The starting design was an antibody Fv directed at a Fido domain-containing protein from Lentilactobacillus. It sat across a target helix and the loops nearby, with the heavy chain (HC) supplying most of the contacts and the light chain (LC) meeting one end of the helix. All the structures and binding outcomes here came from prediction, and none was measured.

Target sequence: MNYLTKDDLIEINRLVIAAAQEGTVGVADPHGLETIVQQPSQQFFGREAYPNIWLKAAFLLQKITKKPVFFDGNKRTAFMATAFFLDLNNYSLKVSAQDGQDLVMETTLSADTEEQMVKIALFIKENSTLITR

Starting design: VH: QVQLVQSGAEVKKPGASVKVSCKAFGYLFTNDILHWVRQAPGQGLEWVGWIVEDLDYIRYAQKFQGRVTMTRDTSISTAYMELSRLRSDDTAVYYCARVEQDGNFRMDSWGQGTMVTVSS VL: DIQMTQSPSSVSASVGDRVTIACQASQYVDDALNWYQQRPGKAPQLLIYKATSLQSGVPSRFSGSGSGTDFTLTINSLQPEDFATYYCQQRQKLPLTFGGGTKLEIK

Predicted structure:
């Protein structure tokens, strides 16, 4: 399993802000960012907290969306980080622009719970395909 | 509309195991989250754990870790909860409950409950 | 784990009365708070989800309020069928946890 680094997330945020030509690049919550980076690989009582790629991807989308660690571009950063994490692990997220926007908006408007994370994970799994490299 | 029908009451001795079944009619094939909740006589509700089969994702409350196993047989739309090394304080009604897939985090469908009595 | 403290543990009331039940979470749970009704010998039934939203088919005399850590279920103009036990439940973080229950008895 290949994980995103803190620098990866910061670079994704920079790219998202640059593409929008609007907003402030930077980390507003350094502690929150470090937590988001560390948790996808965490283990509790000998078991992984997020035991598959789908839950790890859903964690990134949900937590970056719900706990804004950047000054701006958190929603777009969350989506791009999720897509990049899947790509690092040989999956391509295949969603229309509308479905991607709907996913981010549903995540924004829903509660920050593990049940919602499971729903996000199921959606990501259904819309991802293995990349032959 | 989902209906959850559970197996009948069981009487067990301390140290035994029990396996409670929960058969779904309707929507269990939609990758729903299934919870197990218990209630000791005259007491409140206690979460035992959940299973999401399509993600192979199972979590138990810490007090049941190592004694509980949740499984599913999709060919007969049935989920199971097995509790081992039974003690008298495991005497309870055990419920299965479904979370609706509308994102509102509701346990809106409950089985009728299965009474498990553990006595020497 | 998030502890849910429910009060009172029991209340006696008459048909037509207004009853309020309190639920307090040991940690922030936003609006991820549900209320259930349980009649004797029956499975729990969902009344309120997301702290304030009525489940389909639940009479409008039931209402929920609160967010964060402090929540209230209110029953206006009690009916004979409302004498039951009521539970709050947080769904913010696993393990899911319930309040200790409030038994509503006819006076």
């Amino acid at each position: 399993m290949n994980y995103l680094t803190k620098d990866d997330l910061i670079e994704i945020n920079r790219l998202v802000i640059a593409a929008a030509q609007e907003g402030t690049v930077g980390v507003a919550d350094p502690h929150g960012l470090e937590t988001i980076v560390q948790q996808p690989s965490q283990q509790f009582f000998g078991r992984e907290a997020y035991p598959n790629i789908w839950l790890k991807a859903a964690f990134l989308l949900q937590k970056i969306t719900k706990k804004p660690v950047f000054f701006d571009g958190n929603k777009r950063t969350a989506f791009m980080a999720t897509a990049f994490f899947l790509d690092l692990n040989n999956y391509s997220l295949k969603v229309s622009a509308q479905d991607g926007q709907d996913l981010v908006m549903e995540t924004t408007l829903s509660a920050d719970t593990e049940e919602q994370m499971v729903k996000i994970a199921l959606f990501i799994k259904e819309n991802s395909t293995l990349i032959t490299r | 509309q989902v209906q959850l029908v559970q197996s009948g009451a069981e009487v067990k001795k301390p140290g035994a195991s029990v396996k409670v079944s929960c058969k779904a009619f309707g929507y269990l094939f939609t990758n729903d989250i299934l919870h197990w909740v218990r209630q000791a006589p005259g007491q409140g509700l206690e979460w035992v754990g959940w299973i999401v089969e399509d993600l192979d994702y199972i979590r138990y409350a810490q007090k049941f870790q190592g004694r509980v196993t949740m499984t599913r047989d999709t060919s007969i739309s049935t989920a199971y909860m097995e509790l081992s090394r039974l003690r008298s304080d495991d005497t309870a009604v055990y419920y299965c409950a479904r979370v609706e897939q509308d994102g509102n985090f509701r346990m809106d469908s409950w089985g009728q409950g299965t009474m498990v009595t553990v006595s020497s | 784990d998030i502890q849910m403290t429910q009060s009172p543990s029991s209340v006696s009331a008459s048909v037509g009365d207004r009853v309020t039940i309190a639920c307090q979470a040991s940690q922030y749970v936003d609006d991820a708070l549900n209320w259930y009704q349980q009649r004797p010998g029956k499975a729990p039934q969902l009344l309120i989800y997301k702290a304030t939203s009525l489940q389909s088919g639940v009479p409008s005399r039931f209402s929920g309020s609160g967010s964060g850590t402090d929540f209230t279920l209110t029953i206006n103009s009690l009916q004979p069928e409302d004498f039951a036990t009521y539970y709050c439940q947080q769904r913010q973080k696993l393990p899911l946890t319930f309040g200790g229950g409030t038994k509503l008895e006819i006076k």

Residues are numbered sequentially along each chain, not by an antibody scheme, and binder residues are marked HC or LC. The target helix presented a hydrophobic patch around V118 and L122, bordered by charged residues such as E114, E115, K119, K125 and E126. CDR-H2 lay along this face and reached the target loop around P51, with CDR-H1 and CDR-H3 alongside. From CDR-L3, LC R91 formed a salt bridge with target E115.

The first design combined HC W50R and HC V52Y, and its predicted binding strength shrank. In the starting CDR-H2, HC W50 rested against target E114, E115 and V118, while HC V52 also touched V118. The variant could not be placed reliably, so its contacts are unknown. Arginine might seem a natural partner for the glutamates, but it lacks tryptophan's broad ring, and tyrosine needs much more room than valine. Either mutation could have been responsible. The starting design remained the baseline.

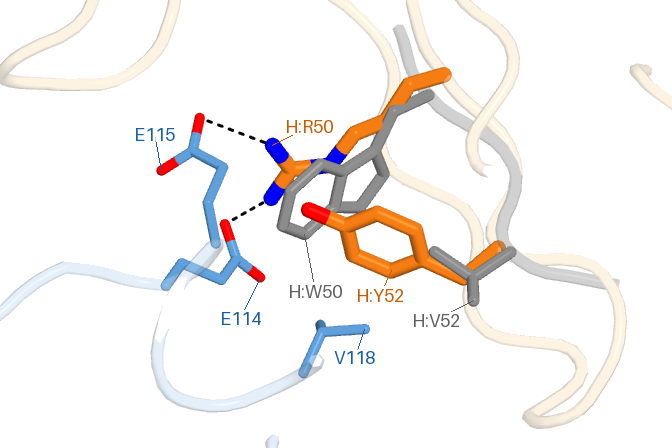
HC W50R and HC V52Y, with old side chains in gray, new ones in orange, and target E114, E115 and V118 in blue. Here and below, any dashes link polar atoms that lie close in one sampled model; only those that persist from model to model count as bonds in the text.

The HC Q101V variant probably bound the target far better. This CDR-H3 glutamine had only grazed target K119, whereas valine settled against both K119 and L122. Lysine has a long hydrocarbon stem beneath its charge, so together with leucine it likely offered a good seat for a compact nonpolar side chain. Elsewhere, LC D30 gained contact with target A111, and HC R59 lost a hydrogen bond to the backbone of target A49. This design became the baseline.

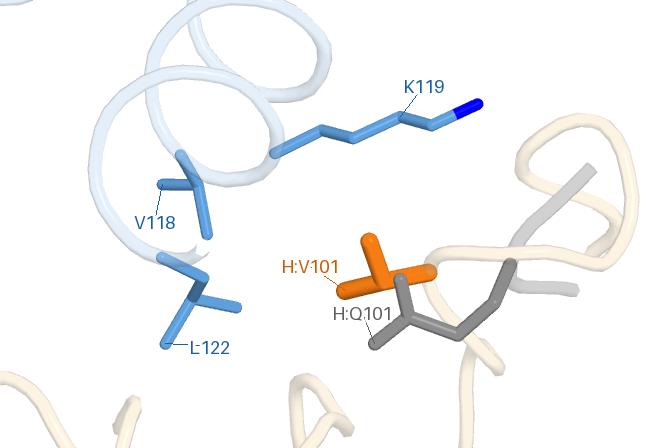
HC Q101V beside target V118, K119 and L122.

The predicted effect of HC D54E with HC Y57H, judged against that baseline, was neutral. The longer HC E54 kept a backbone hydrogen bond to target K125, added a salt bridge to it and touched L122. Meanwhile, HC Y57 had contacted target P51, L55 and V118 and hydrogen-bonded to E114, and histidine retained only the contact with target L55. A gain at one CDR-H2 position may have offset a loss at the other. The pair was not kept.

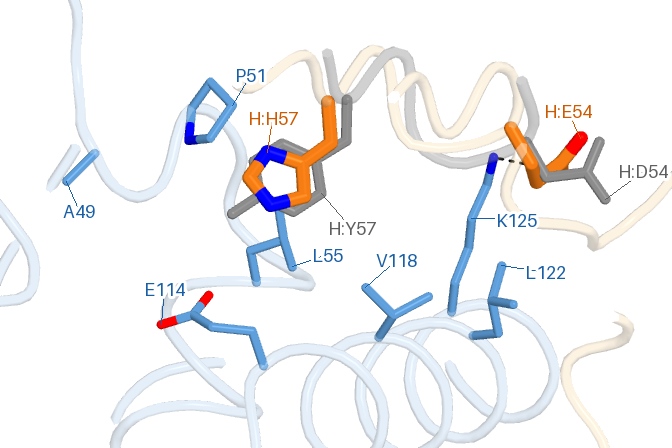
HC D54E and HC Y57H among target residues including P51, L55, E114, V118, L122 and K125.

With HC D102Y and HC F105T, both in CDR-H3, the binder was predicted to grip the target worse. The aspartate had only brushed target K119, and the new tyrosine hydrogen-bonded to target E126. However, HC F105 had covered target E115, Q116 and K119, while threonine reached only E115. New backbone hydrogen bonds appeared elsewhere, but HC Y57 lost its bond to target E114 and LC D30 left target A111. Losing the phenyl ring was a plausible cause, although the paired mutations could not be separated. The baseline stood.

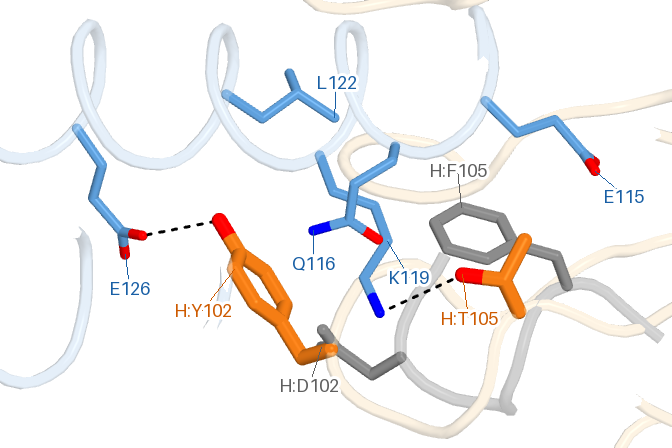
HC D102Y and HC F105T with target E115, Q116, K119, L122 and E126.

Next came HC N31R, and predicted binding was enhanced by it. In the baseline, this CDR-H1 asparagine made only glancing contact with target L122. Arginine lay against L122 and formed a salt bridge with target E126. Its long stem and charged tip appeared well suited to a spot where the hydrophobic patch gave way to an acidic rim. The mutation was carried forward.

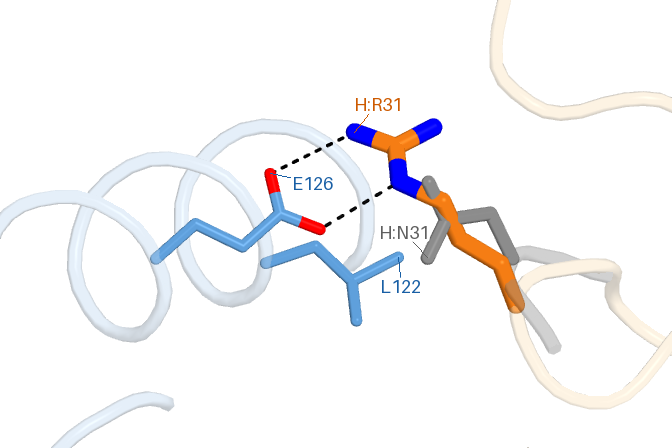
HC N31R next to target L122 and E126.

In the HC Y57R variant, the modelled interaction with the target was preserved. Tyrosine had leaned on target P51, L55 and V118. Arginine stayed against target L55, hydrogen-bonded to the backbone of A49 and formed a salt bridge with E114. This looked like an even exchange of nonpolar contact for polar bonds, a reminder that an added salt bridge need not bring a net gain. The baseline kept its tyrosine.

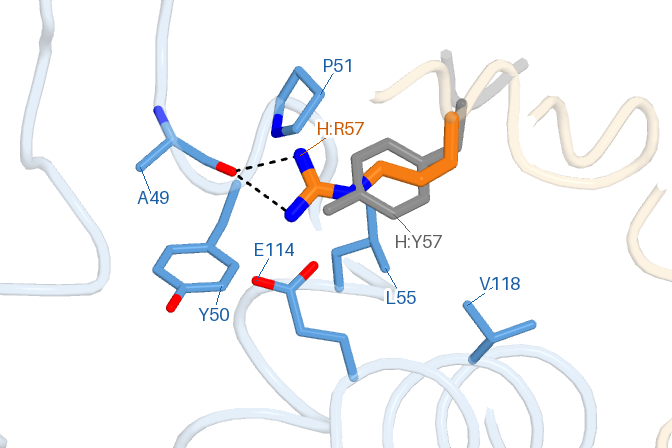
HC Y57R with target A49, Y50, P51, L55, E114 and V118.

For the HC F105S variant, the computed strength of binding fell sharply. Serine hydrogen-bonded to target K119 but gave up the ring's spread across E115, Q116 and K119. HC R59 also traded its salt bridge with target E114 for hydrogen bonds to the target backbone, and LC D30 lost touch with target A111. As in the earlier threonine design, a small polar residue seemed a poor substitute for a broad aromatic surface, and this time the mutation stood alone. Phenylalanine stayed.

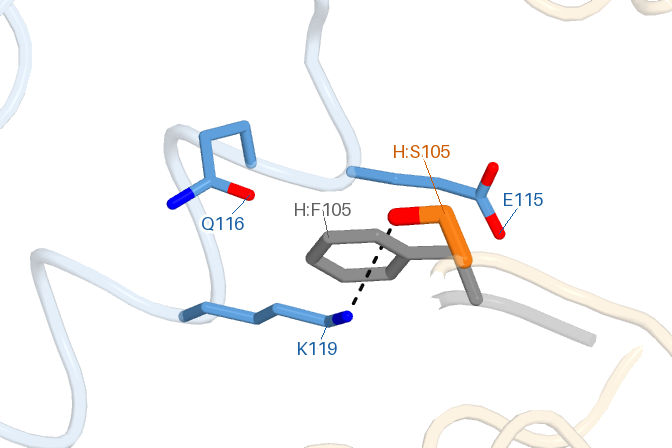
HC F105S beside target E115, Q116 and K119.

The design pairing HC D54E with HC R106G probably bound the target better. Glutamate again added a salt bridge with target K125 and contact with L122, keeping the backbone hydrogen bond. At HC position 106 in CDR-H3, neither arginine nor glycine made a lasting contact with the target. Glutamate's extra reach, now with HC Y57 intact, was the visible explanation, but glycine could have contributed by changing the loop's flexibility or charge. Both mutations entered the baseline.

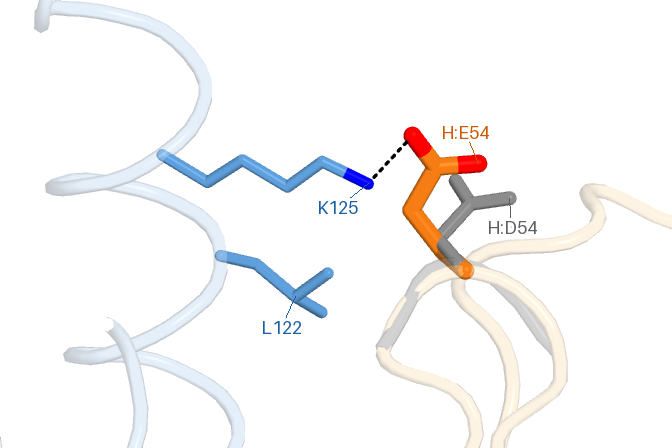
HC D54E alongside target L122 and K125.

Against this new baseline, LC D30N had a neutral effect on predicted binding. Aspartate and asparagine both rested on target A111 from CDR-L1. They are nearly the same shape, and alanine offers no charged partner, so the charge here apparently mattered little. The mutation was not retained.

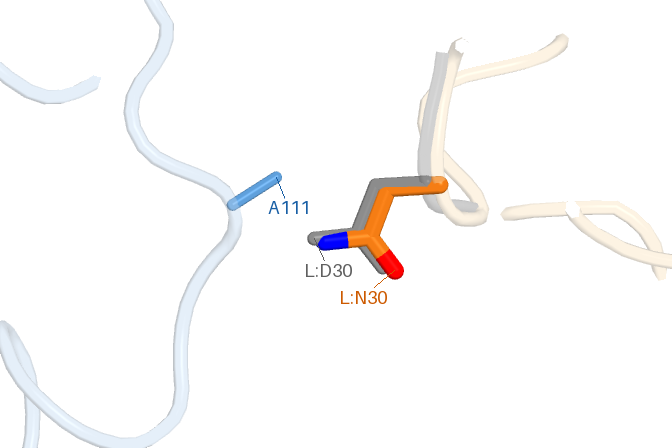
LC D30N next to target A111.

With HC L55T, the binder's predicted grip on the target was far worse. This CDR-H2 leucine had nestled among target W54, V118, A121 and L122, with a backbone hydrogen bond to N52. Threonine held no consistent contact. The salt bridge from HC E54 to target K125 also disappeared, as did the contact between LC D30 and target A111. The shorter, more polar side chain likely could not fill the hydrophobic pocket, and leucine remained in the baseline.

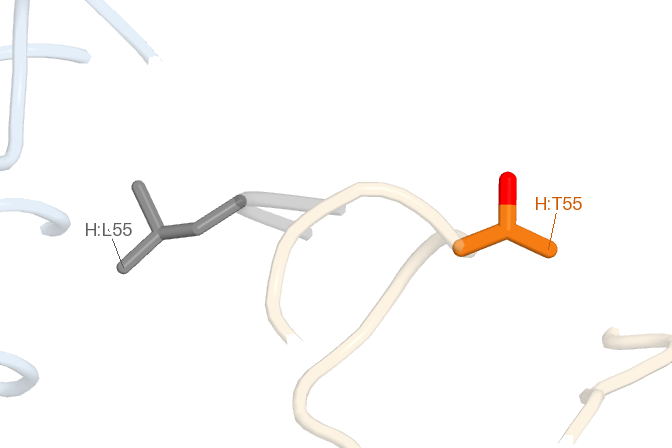
HC L55T, with the old binder overlaid on the new pose.

Another design carried HC W50H and HC V101W, and predicted binding was greatly diminished. Histidine kept none of the contacts that HC W50 had made with target E114, E115 and V118. The new HC W101 still met target K119 and L122, as valine had. The contacts pointed toward the loss of HC W50, consistent with the first design, though neither design isolated that position and the added bulk in CDR-H3 may also have cost something. Neither mutation was kept.

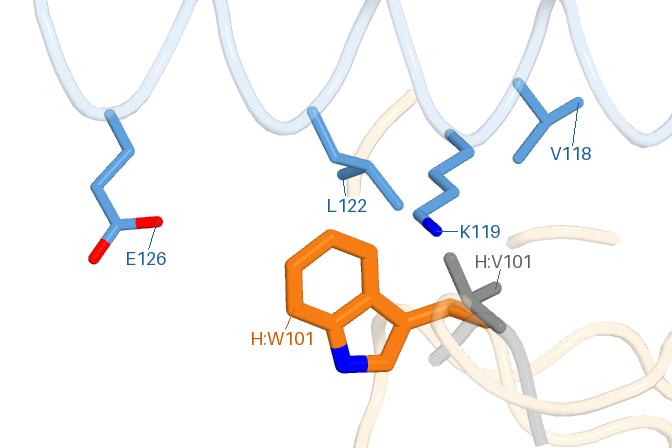
HC V101W with target V118, K119, L122 and E126.

In the variant with HC L34I and LC Q92M, the predicted interaction was preserved. HC position 34 had no stable contact with the target before or after. In CDR-L3, methionine replaced glutamine's hydrogen bond to the backbone of target D112 with simple packing against that residue, suggesting that the bond was replaceable. The baseline was unchanged.

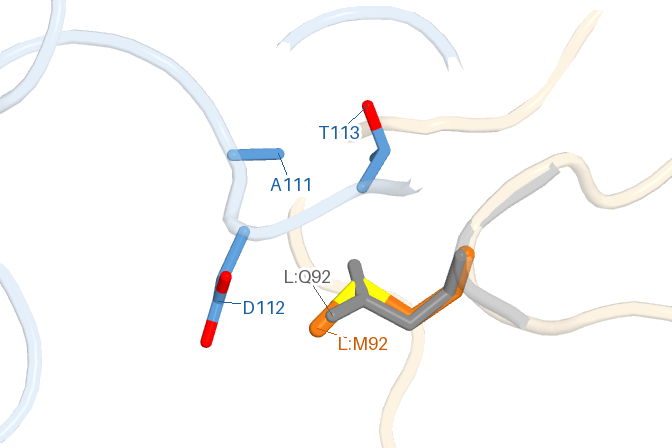
LC Q92M beside target A111, D112 and T113.

For the LC Q92K variant, the expected strength of binding persisted. Lysine hydrogen-bonded to the backbone of target D112, just as glutamine had. It formed no salt bridge with that aspartate, which may be why the extra positive charge brought no clear benefit. Glutamine was retained.

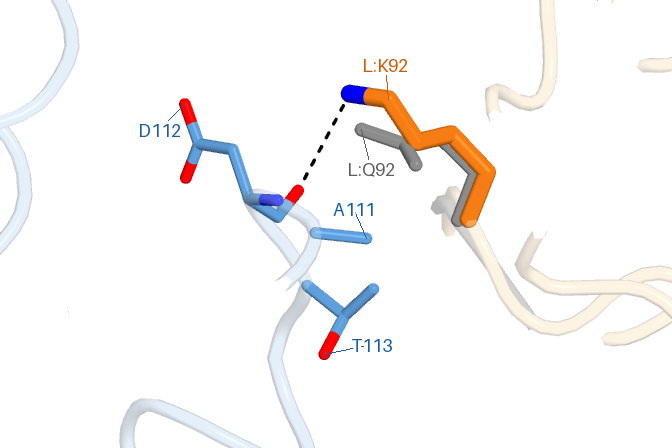
LC Q92K with target A111, D112 and T113.

The LC L94V variant probably bound the target about as well as the baseline. Both leucine and valine sat against target E114, so a somewhat smaller hydrophobic side chain seemed sufficient at this CDR-L3 position. HC L55 also picked up a contact with the target's own L55, without evident benefit. The mutation was not carried forward.

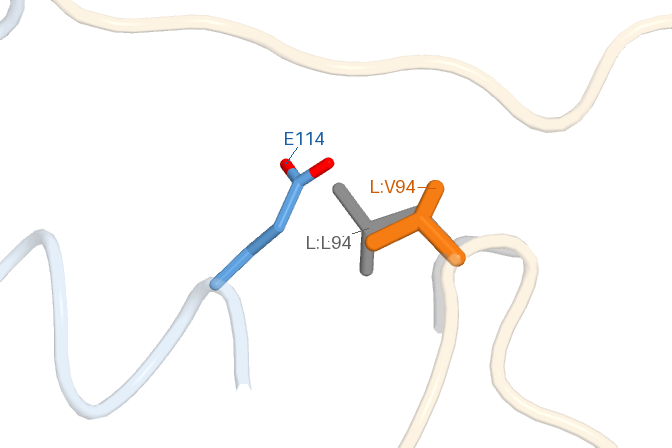
LC L94V next to target E114.

The effect of HC L55T with LC L94G, judged against the baseline, was a large reduction in predicted binding. This time threonine kept the backbone hydrogen bond to target N52 and contact with L122, but it lost W54, V118 and A121. The salt bridge between HC E54 and target K125 broke again, and LC G94 scarcely reached target E114. Since HC L55T alone had already caused a large drop, glycine's share was unclear. The baseline held.

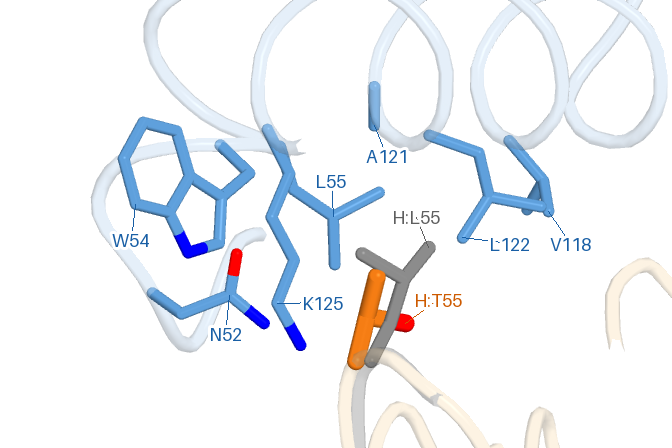
HC L55T among target N52, W54, L55, V118, A121, L122 and K125.

The best design overall carried HC N31R, HC D54E, HC Q101V and HC R106G, with the light chain unchanged. It was predicted to bind far better than the starting design, and its interface was modelled with confidence.

Final design: VH: QVQLVQSGAEVKKPGASVKVSCKAFGYLFTRDILHWVRQAPGQGLEWVGWIVEELDYIRYAQKFQGRVTMTRDTSISTAYMELSRLRSDDTAVYYCARVEVDGNFGMDSWGQGTMVTVSS VL: DIQMTQSPSSVSASVGDRVTIACQASQYVDDALNWYQQRPGKAPQLLIYKATSLQSGVPSRFSGSGSGTDFTLTINSLQPEDFATYYCQQRQKLPLTFGGGTKLEIK

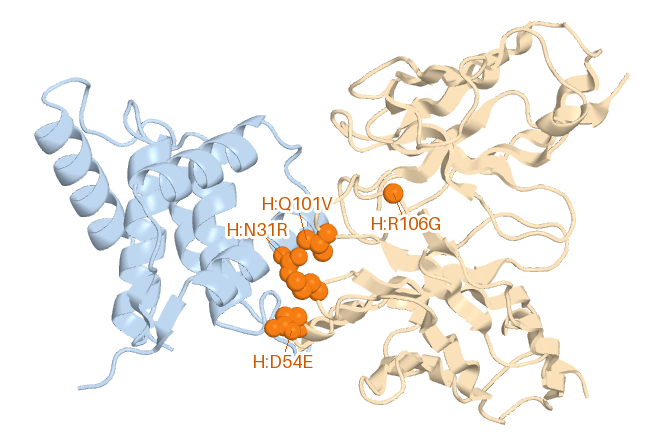
The whole final complex, with the target in pale blue, the binder in pale orange and the side chains that differ from the start as orange spheres.

For this target, the predictions favored hydrophobic coverage of the helix above all. That meant leucine at HC 55 in the pocket formed by target W54, V118, A121 and L122, phenylalanine at HC 105 across target E115, Q116 and K119, and valine at HC 101 against target K119 and L122. Tryptophan at HC 50 likely belonged to this core too, though it was only changed alongside other mutations.

Around the core, the predictions favored long charged side chains that could lie on target L122 while reaching an opposite charge: arginine at HC 31 for target E126 and, less certainly, glutamate at HC 54 for target K125, which arrived together with glycine at HC 106. LC R91 paired with target E115 but was never varied. HC 57 accepted tyrosine or arginine, and LC 30, 92 and 94 tolerated modest substitutions without gain. The main thing to avoid was replacing the large hydrophobic side chains of the core with smaller or more polar ones, even where the replacement offered a new hydrogen bond.